The target is an AMP-binding enzyme from Aeromonas hydrophila, possibly just one domain of it: SWGENIQPETIEQRLVDHPAVAQALVVPMPSDEWGQRPAAFIDWHGEPVPDSELAAWIRNALPGFMVPDHWLPWPDLGGNLKPSRQRLGKIAQQQTTRARQAE

The starting design is a 73-residue minibinder with three helices: MSEEEENIAFAAESASLWQAYVKLYEKTGDPKYKKIAKYLAKLTELLIKFLSVKDRKERKKLADEIDKILDKL

Predicted structure:
């Protein structure tokens, strides 16, 4: 196995259940060993709480491998990466075809 | 959706695709898929850095690096 399967939506929902958290988005971050660790972007209703409080909040309801290693503020700078993102979309279409053929 | 949210979604898409190519490599053993997975891992790292970095010159450099990785895919 390439490590535990990370389900970002499950982690996001648990984070949003915390009263301080307005929004959460979770990205599986690749690791050195073909593994993955969750990175969480947090948007706060008001005052932030420490990362350790959110980590404990997650651990009390979800397995330990689902606790994010990386805690990031909601980005406040944009940047137009839409052409680059569209290029990735084409590669995603290739993956779907290749996966079907490998079944 | 704001540009910030779109860029987080881009990172999430990159990570998802990375996972998919790791599975393709596991199933087939084809080194082409291992190579693609490595580039997607780097792409995901670059996107997460782009979301976090505030310096304009560094953001420009990261955007250029993102495009260079996409050229290899």
């Amino acid at each position: 196995s390439w490590g535990e399967n990370i389900q970002p939506e499950t982690i996001e929902q648990r984070l949003v259940d915390h009263p301080a958290v307005a929004q959460a988005l979770v990205v599986p971050m690749p690791s050195d060993e073909w593994g993955q660790r969750p990175a969480a972007f947090i948007d706060w209703h008001g005052e932030p709480v420490p990362d350790s409080e959110l980590a404990a909040w997650i651990r009390n309801a979800l397995p330990g491998f689902m606790v994010p290693d990386h805690w990031l503020p909601w980005p406040d700078l944009g940047g137009n990466l839409k052409p680059s993102r569209q290029r990735l979309g084409k590669i995603a279409q290739q993956q779907t075809t290749r996966a079907r053929q490998a079944e | 959706m704001s540009e910030e949210e779109e860029n987080i979604a881009f990172a999430a898409e990159s990570a998802s695709l990375w996972q998919a190519y790791v599975k393709l490599y596991e199933k087939t053993g084809d080194p082409k898929y291992k190579k693609i997975a490595k580039y997607l891992a780097k792409l995901t790292e670059l996107l997460i850095k782009f979301l976090s970095v505030k310096d304009r010159k560094e953001r420009k450099k990261l955007a250029d690096e993102i495009d260079k990785i996409l050229d290899k895919l």

The site on the target includes a strand surface (Leu25 to Pro30, and Phe41), loops around Trp34 and from Trp74 to Pro83, and a helical stretch from Arg85 onward. The structures and binding effects described here may be plausible, but they are all computed, not measured. Each step mutates the binder and compares the result with the reference, the best design so far.

Step 1 is Asn7→Trp, in helix 1. The asparagine hydrogen-bonds to the backbone of the target's Gly79 and rests against Leu81. With this mutation, the predicted verdict for binding is improvement. The pose shifts, and the tryptophan packs against the target's Leu77, Lys82, Pro83, Arg85 and Leu88, while binder Glu3 gains a salt bridge to Lys82. The broad ring probably buries more nonpolar surface, including the carbon stems of the lysine and arginine. This variant becomes the reference.

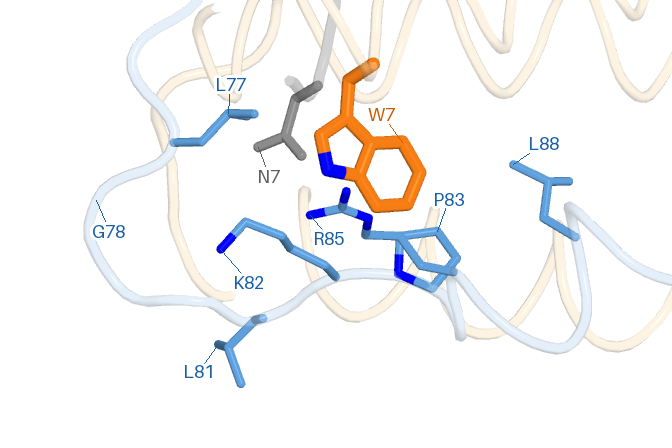
Asn7→Trp near the target's Leu77, Lys82, Pro83, Arg85 and Leu88, with the old side chain gray, the new one orange and target residues blue. Here and below, any dashes link polar atoms that lie close in one sampled model; the text goes by what most predictions agree on, which may be fewer bonds.

Step 2 is Ala15→Val + Leu24→Ile, both in helix 1. The alanine touches the target's Pro28, and the leucine touches Ala99 and Ala102. Grafting the pair onto the reference greatly loosens its predicted grip. Both positions keep their partners, and Ile24 also reaches the target's Glu103, so the local contacts do not explain the drop. Valine and isoleucine branch close to the backbone, which may suit this helix poorly. Neither is kept.

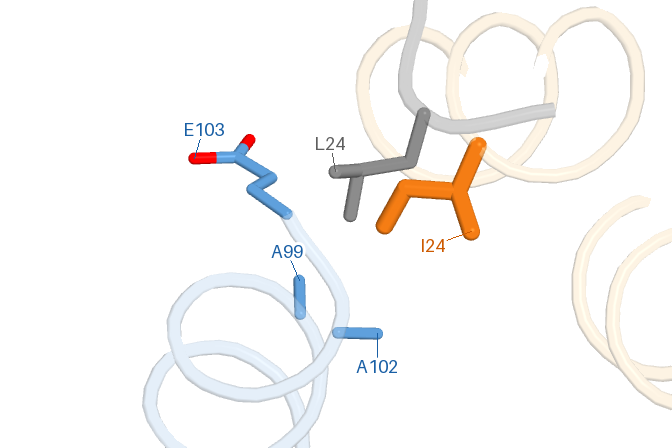
Leu24→Ile beside the target's Ala99, Ala102 and Glu103.

Step 3 is Phe10→Tyr + Glu45→Ile. The phenylalanine, in helix 1, lies against the target's Arg85 and Leu88, and the glutamate, in helix 2, lies against Met29. The computed binding call is a gain. Tyr10 has the same partners as before, while Ile45 covers the target's Pro30 as well as Met29. A hydrocarbon side chain plausibly suits that greasy patch better than a charged one, though the two effects cannot be separated. Both mutations enter the reference.

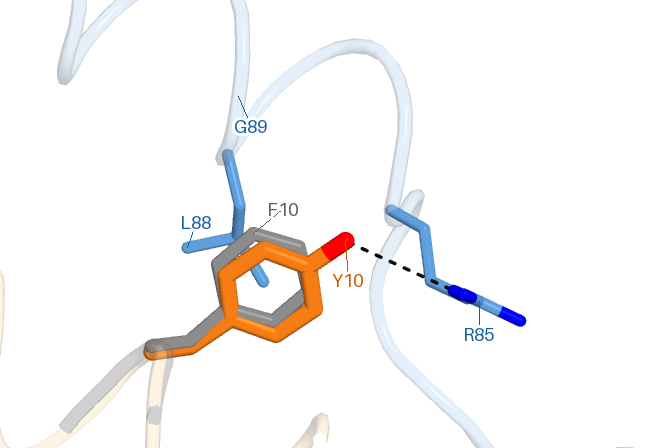
Phe10→Tyr with the target's Arg85, Leu88 and Gly89.

Step 4 is Glu6→Trp + Ala41→Gly. Glu6, in helix 1, forms a salt bridge with the target's Arg85, and Ala41, in helix 2, sits on Pro30. This variant's modelled binding is far weaker than that of the reference. It has no reliable placement on the target, so there are no new contacts to read. Losing the charge pair could be responsible, as could putting a flexible glycine in a helix. The reference stands.

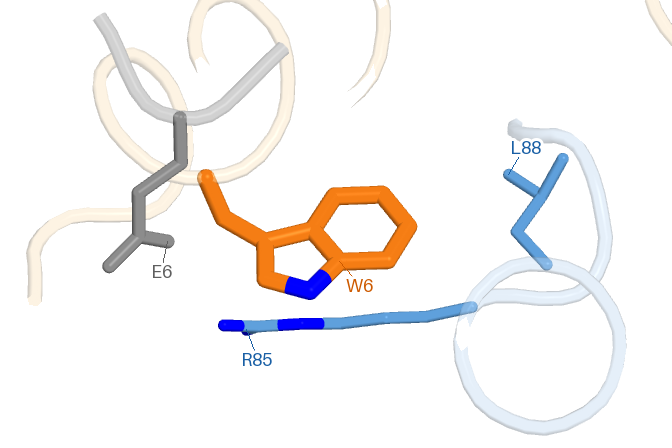
Glu6→Trp next to the target's Arg85 and Leu88.

Step 5 is Leu17→Gln + Leu51→Arg. Leu17, in helix 1, meets the target's Ala92, Gln95 and Thr96, while Leu51, in helix 2, nestles against Phe41, Pro75 and Leu77. The variant is predicted to bind much worse, and its position on the target is uncertain. Both mutations put polar groups where leucine provided packing, and an arginine charge seems especially ill suited to the hydrophobic surroundings of position 51. Both are discarded.

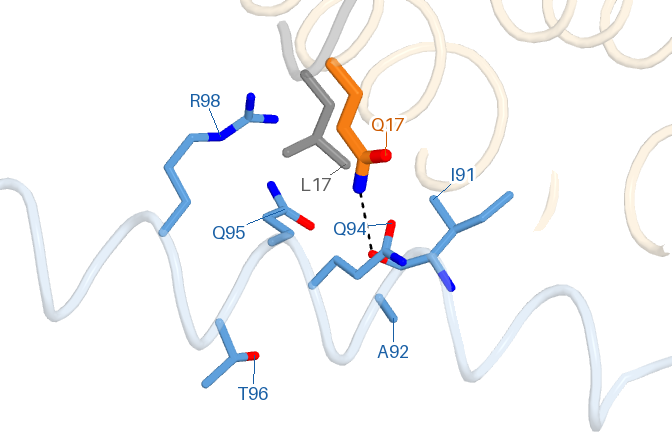
Leu17→Gln near the target's Ile91, Ala92, Gln95 and Thr96.

Step 6 is Ile45→Val + Asp71→Glu. The isoleucine spans the target's Met29 and Pro30, and the aspartate, in helix 3, pairs with Arg87. The variant is classed as roughly preserving predicted affinity. Val45 retains only Pro30, and Glu71 merely grazes Arg87. Either the lost interactions are modest, or new contacts elsewhere, such as binder Ala63 with the target's Lys82, make up for them. With no clear gain, the reference is unchanged.

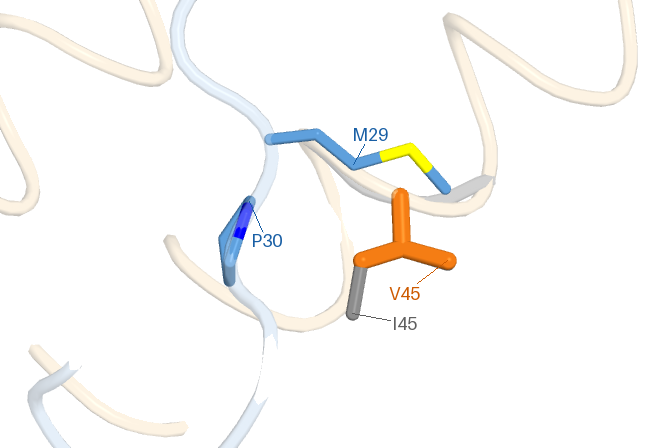
Ile45→Val over the target's Met29 and Pro30.

Step 7 is Ala15→Lys alone, at the helix 1 position that touches the target's Pro28. Once lysine is introduced, the predicted verdict is severe impairment. No trustworthy model of the complex emerges. The likely reading is that there is little room against the target's strand for a long, charged side chain. A tight space would also fit the result with valine in step 2. Alanine stays.

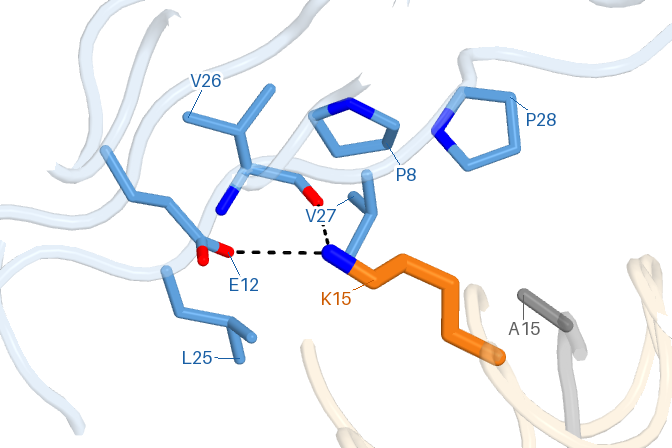
Ala15→Lys beside the target's Leu25, Val26, Val27 and Pro28.

Step 8 is Ile36→His + Ala63→Met. Ile36, in helix 2, leans on the target's Arg98, and Ala63, in helix 3, on Pro83. Adding these to the reference sharply weakens its modelled hold. His36 now hydrogen-bonds to the target's Gln95, and Met63 touches Ser84. Meanwhile binder Trp7 loses Lys82 and Pro83, and binder Glu3 loses its salt bridge. The larger methionine may disturb the loop beside the tryptophan, although the histidine could also contribute. The pair is dropped.

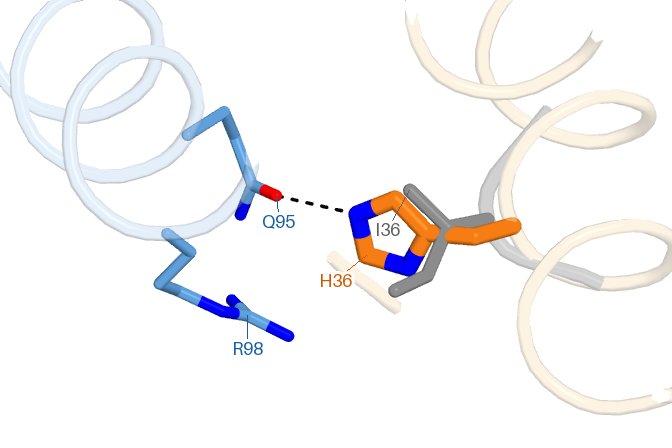
Ile36→His with the target's Gln95 and Arg98.

Step 9 is Glu26→Phe + Ala41→Pro. Glu26, in helix 1, has no lasting contact with the target, whereas Ala41 rests on the target's Pro30. The predicted call for binding is a heavy loss, with no dependable pose. Proline lacks the backbone NH that a helix needs, so it may distort helix 2. As with glycine in step 4, a poor helix former at position 41 is a reasonable suspect, but neither is tested alone. The reference is retained.

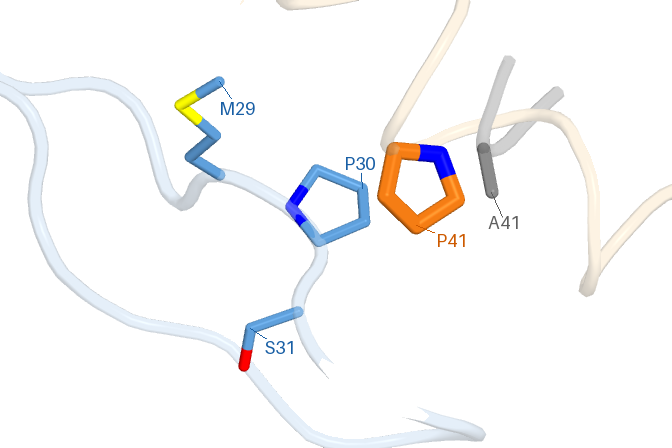
Ala41→Pro, overlaid on the reference pose, near the target's Met29, Pro30 and Ser31.

Step 10 is Tyr33→Phe + Leu73→Glu. The tyrosine, in helix 2, touches the target's Ala102. The leucine, at the binder's C-terminus, packs against the target's Ile91 and makes a backbone hydrogen bond to Gln95. Computed binding for this variant falls far below that of the reference, and the model cannot place it with confidence. Putting a charge against Ile91 seems the harsher change, though the missing tyrosine hydroxyl may matter too. Neither mutation goes forward.

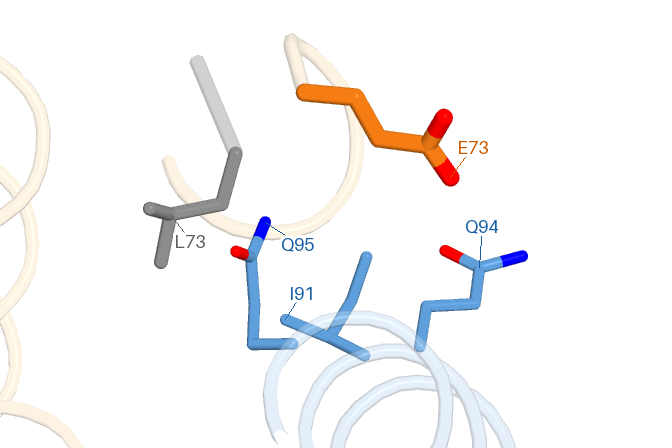
Leu73→Glu, overlaid on the reference pose, by the target's Ile91, Gln94 and Gln95.

Step 11 is Leu17→Arg + Trp18→His, neighbors in helix 1. The leucine contacts the target's Ala92, Gln95 and Thr96, and the tryptophan contacts Pro30, Trp34 and Gln36. The variant is expected to bind far worse. Arg17 turns to the target's Ile91 and hydrogen-bonds to its backbone and to Gln94. His18 hydrogen-bonds to the target's Gln36 but no longer reaches Trp34, and binder Tyr21 loses its hydrogen bonds to Gln95. The new polar interactions apparently fail to repay the lost packing, so both original residues remain.

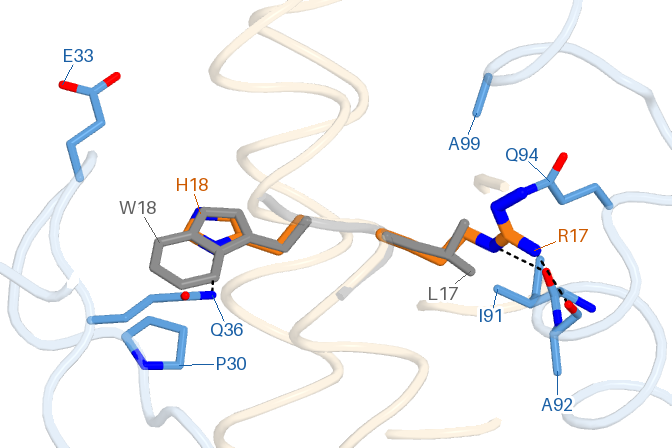
Leu17→Arg + Trp18→His among the target's Pro30, Gln36, Ile91, Ala92 and Gln94.

Step 12 is Glu5→Asn + Tyr21→Arg, both in helix 1. Glu5 lies against the target's Gln23 and Trp74. Tyr21 packs along the target's Gln95, Arg98 and Ala99, hydrogen-bonding to Gln95 and the backbone of Ala99. The variant is rated as strongly affinity-lowering in the prediction, and its binding mode is unresolved. An arginine might be repelled by the target's Arg98, and asparagine is both shorter than glutamate and less favorable in a helix. Either could be the cause, and neither is adopted.

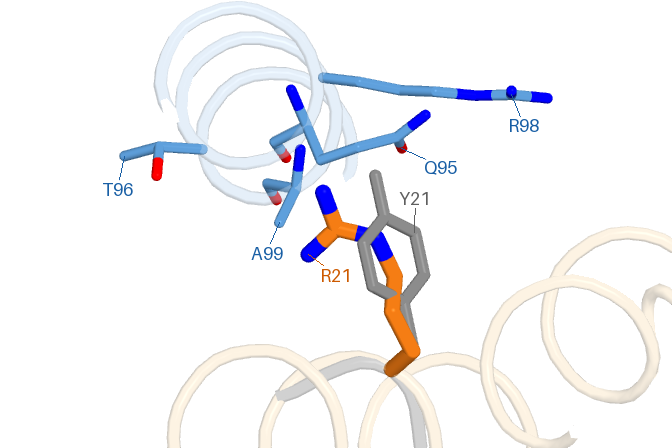
Tyr21→Arg, overlaid on the reference pose, alongside the target's Gln95, Thr96, Arg98 and Ala99.

Step 13 is Glu4→Ser + Phe50→Val. Glu4, in helix 1, touches the target's Trp74, Pro75 and Leu77, and Phe50, in helix 2, touches Lys82 and Pro83. With both in place, the predicted verdict is essentially no change. Ser4 keeps Trp74 and Pro75 and adds a hydrogen bond to the Pro75 backbone, while Val50 makes no consistent contact. Binder Trp7 and Arg59 pick up the target's Leu81, which suggests that this loop can rearrange to compensate. The reference stays as it is.

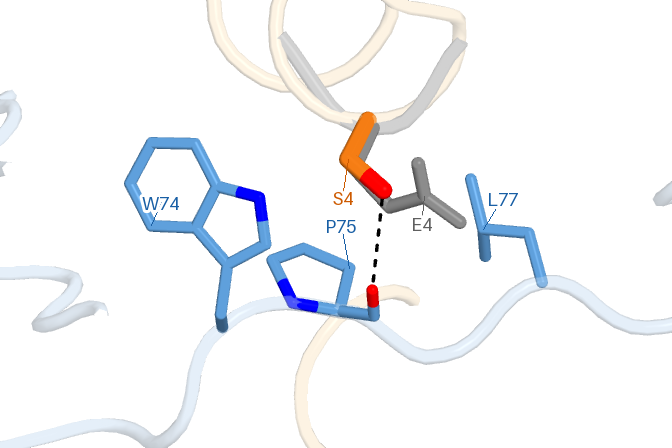
Glu4→Ser against the target's Trp74, Pro75 and Leu77.

Step 14 is Ile8→Tyr alone. This helix 1 isoleucine sits in a hydrophobic cluster formed by the target's Leu25, Phe41, Trp74 and Pro75. Grafting in tyrosine greatly loosens the predicted grip and leaves no credible pose. The cluster probably fits a compact aliphatic side chain and cannot accommodate a long, rigid ring with a polar tip. Isoleucine is kept.

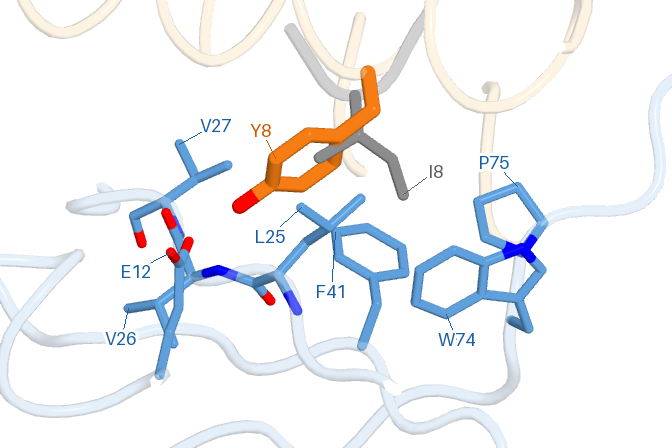
Ile8→Tyr amid the target's Leu25, Phe41, Trp74 and Pro75.

Step 15 is Glu5→Gln + Tyr10→Leu, both in helix 1. The glutamate contacts the target's Gln23 and Trp74, and the tyrosine contacts Arg85 and Leu88. Here the computed binding call is a gain. Gln5 hydrogen-bonds to the target's Gln23 and packs on Leu25 as well as Trp74. Leu10 keeps the tyrosine's partners, and binder Glu6 and Leu43 gain packing with Arg85 and Leu88, respectively. A neutral amide with the reach of glutamate may suit this partly hydrophobic spot, but the credit could be shared. The variant becomes the reference.

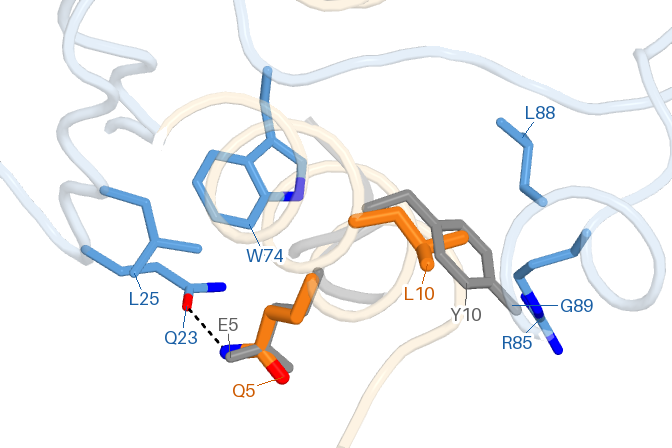
Glu5→Gln + Tyr10→Leu with the target's Gln23, Leu25, Trp74, Arg85 and Leu88.

Step 16 is Arg59→Gln + Leu70→Phe, both in helix 3. The arginine hydrogen-bonds to the backbone of the target's Asp76, and the leucine fits against Arg87, Leu88 and Ile91. The variant's modelled binding is much weaker than that of the reference. Gln59 only brushes Asp76, Phe70 misses Ile91, and binder Trp7 parts from the target's Leu88. The lost hydrogen bond and the bulkier ring are both possible causes, and the pair is set aside.

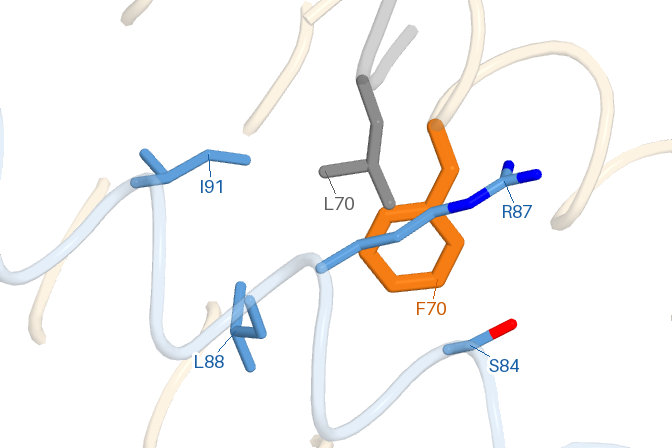
Leu70→Phe near the target's Ser84, Arg87, Leu88 and Ile91.

Step 17 is Leu10→Tyr + Arg59→Gln. Leu10 packs against the target's Arg85 and Leu88, and Arg59 bonds to the Asp76 backbone. The variant is predicted to bind about as well as the reference. Tyr10 touches the same residues, and this time Gln59 keeps the hydrogen bond. Unless their effects cancel, both positions seem tolerant, which hints that Gln5 matters more than Leu10 in step 15. Neither mutation is carried forward.

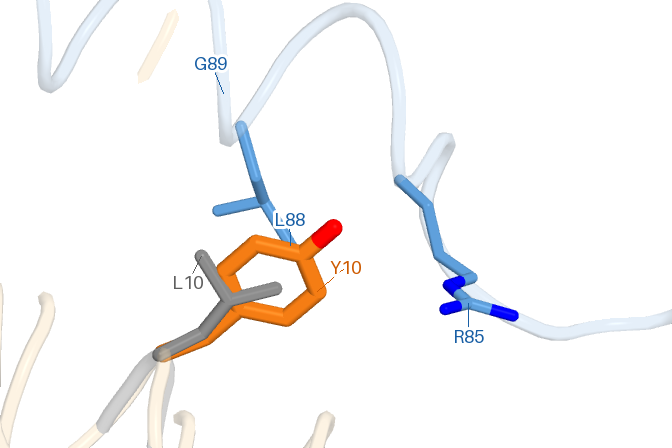
Leu10→Tyr beside the target's Arg85, Leu88 and Gly89.

Step 18 is Leu70→Phe alone, replacing the leucine that meets the target's Arg87, Leu88 and Ile91. The computation marks this variant as strongly affinity-lowering. Phe70 touches Leu88 and Ile91 but not Arg87. Distant contacts vanish too, including the salt bridge from binder Lys34 to the target's Glu33. The ring may be a poor fit that nudges the whole binder, and this mutation would be enough to account for step 16. Leucine remains.

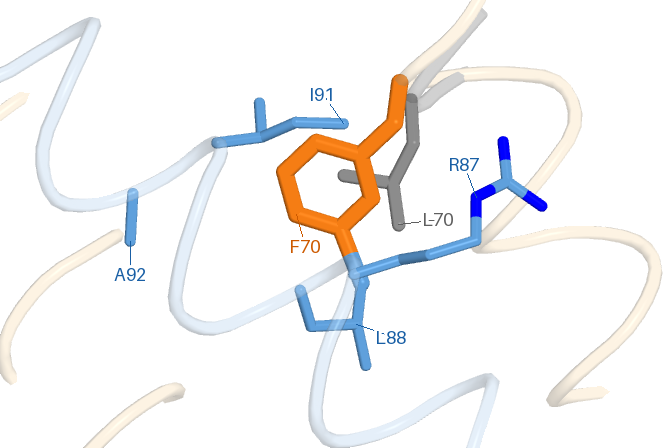
Leu70→Phe against the target's Arg87, Leu88, Ile91 and Ala92.

Step 19 is Tyr21→Glu, replacing the helix 1 ring that packs and hydrogen-bonds along the target's Gln95, Arg98 and Ala99. When glutamate is introduced, the predicted verdict is little or no change. Glu21 trades those contacts for a salt bridge to Arg98, and binder Leu24 and Tyr33 now pack against that arginine. Complementary charge seems able to stand in for the ring, consistent with possible repulsion in step 12. The reference keeps its tyrosine.

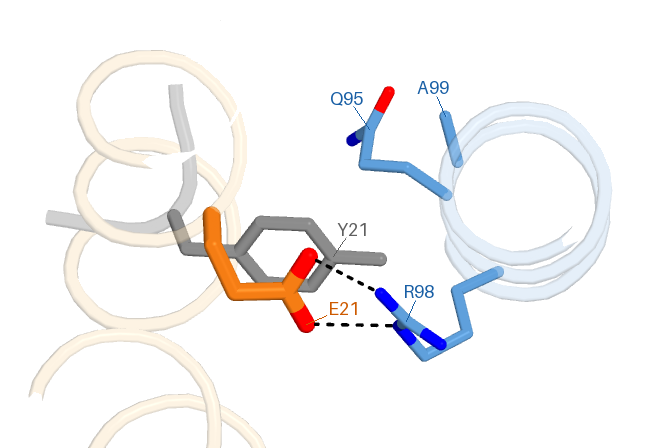
Tyr21→Glu with the target's Gln95, Arg98 and Ala99.

The best design overall is the one from step 15, which differs from the start by Glu5→Gln + Asn7→Trp + Phe10→Leu + Glu45→Ile. It is predicted to bind far better than the starting design, with a confidently modelled interface.

Its sequence is: MSEEQEWIALAAESASLWQAYVKLYEKTGDPKYKKIAKYLAKLTILLIKFLSVKDRKERKKLADEIDKILDKL

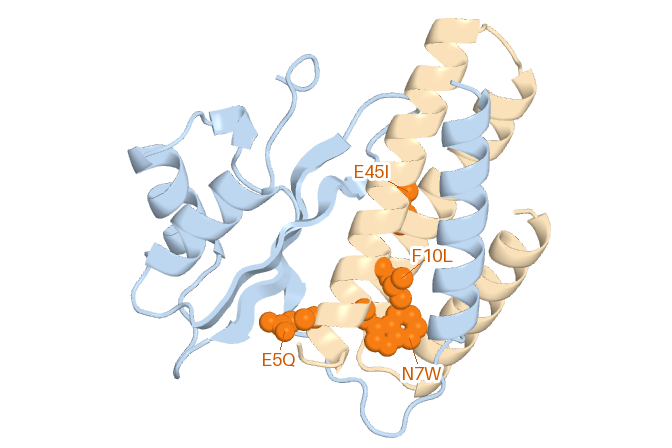
The whole final complex, with the target pale blue, the binder pale orange and the side chains that differ from the start as orange spheres.

For this target, the predictions favor close-fitting hydrophobic packing, with size chosen position by position. The clearest evidence comes from single mutations. Binder position 7 rewards a tryptophan between the target's Leu77 to Pro83 loop and its Leu88. Position 8 prefers isoleucine to tyrosine against the target's Phe41 and Trp74, position 15 prefers alanine to lysine against Pro28, and position 70 prefers leucine to phenylalanine against Leu88 and Ile91.

Paired mutations give more tentative guidance. The predictions lean toward glutamine at binder position 5, facing the target's Gln23, and an aliphatic residue at 45, over Met29 and Pro30. They also support keeping the binder's Leu17, Trp18, Ala41, Leu51 and Leu73. Position 10 accepts leucine or tyrosine, position 21 accepts tyrosine or glutamate, and positions 4, 50, 59 and 71 show some latitude. The changes to avoid, by these predictions, are extra bulk at snug positions, polar or charged groups in place of packing leucines, glycine or proline within helix 2, and possibly a positive charge facing the target's Arg98.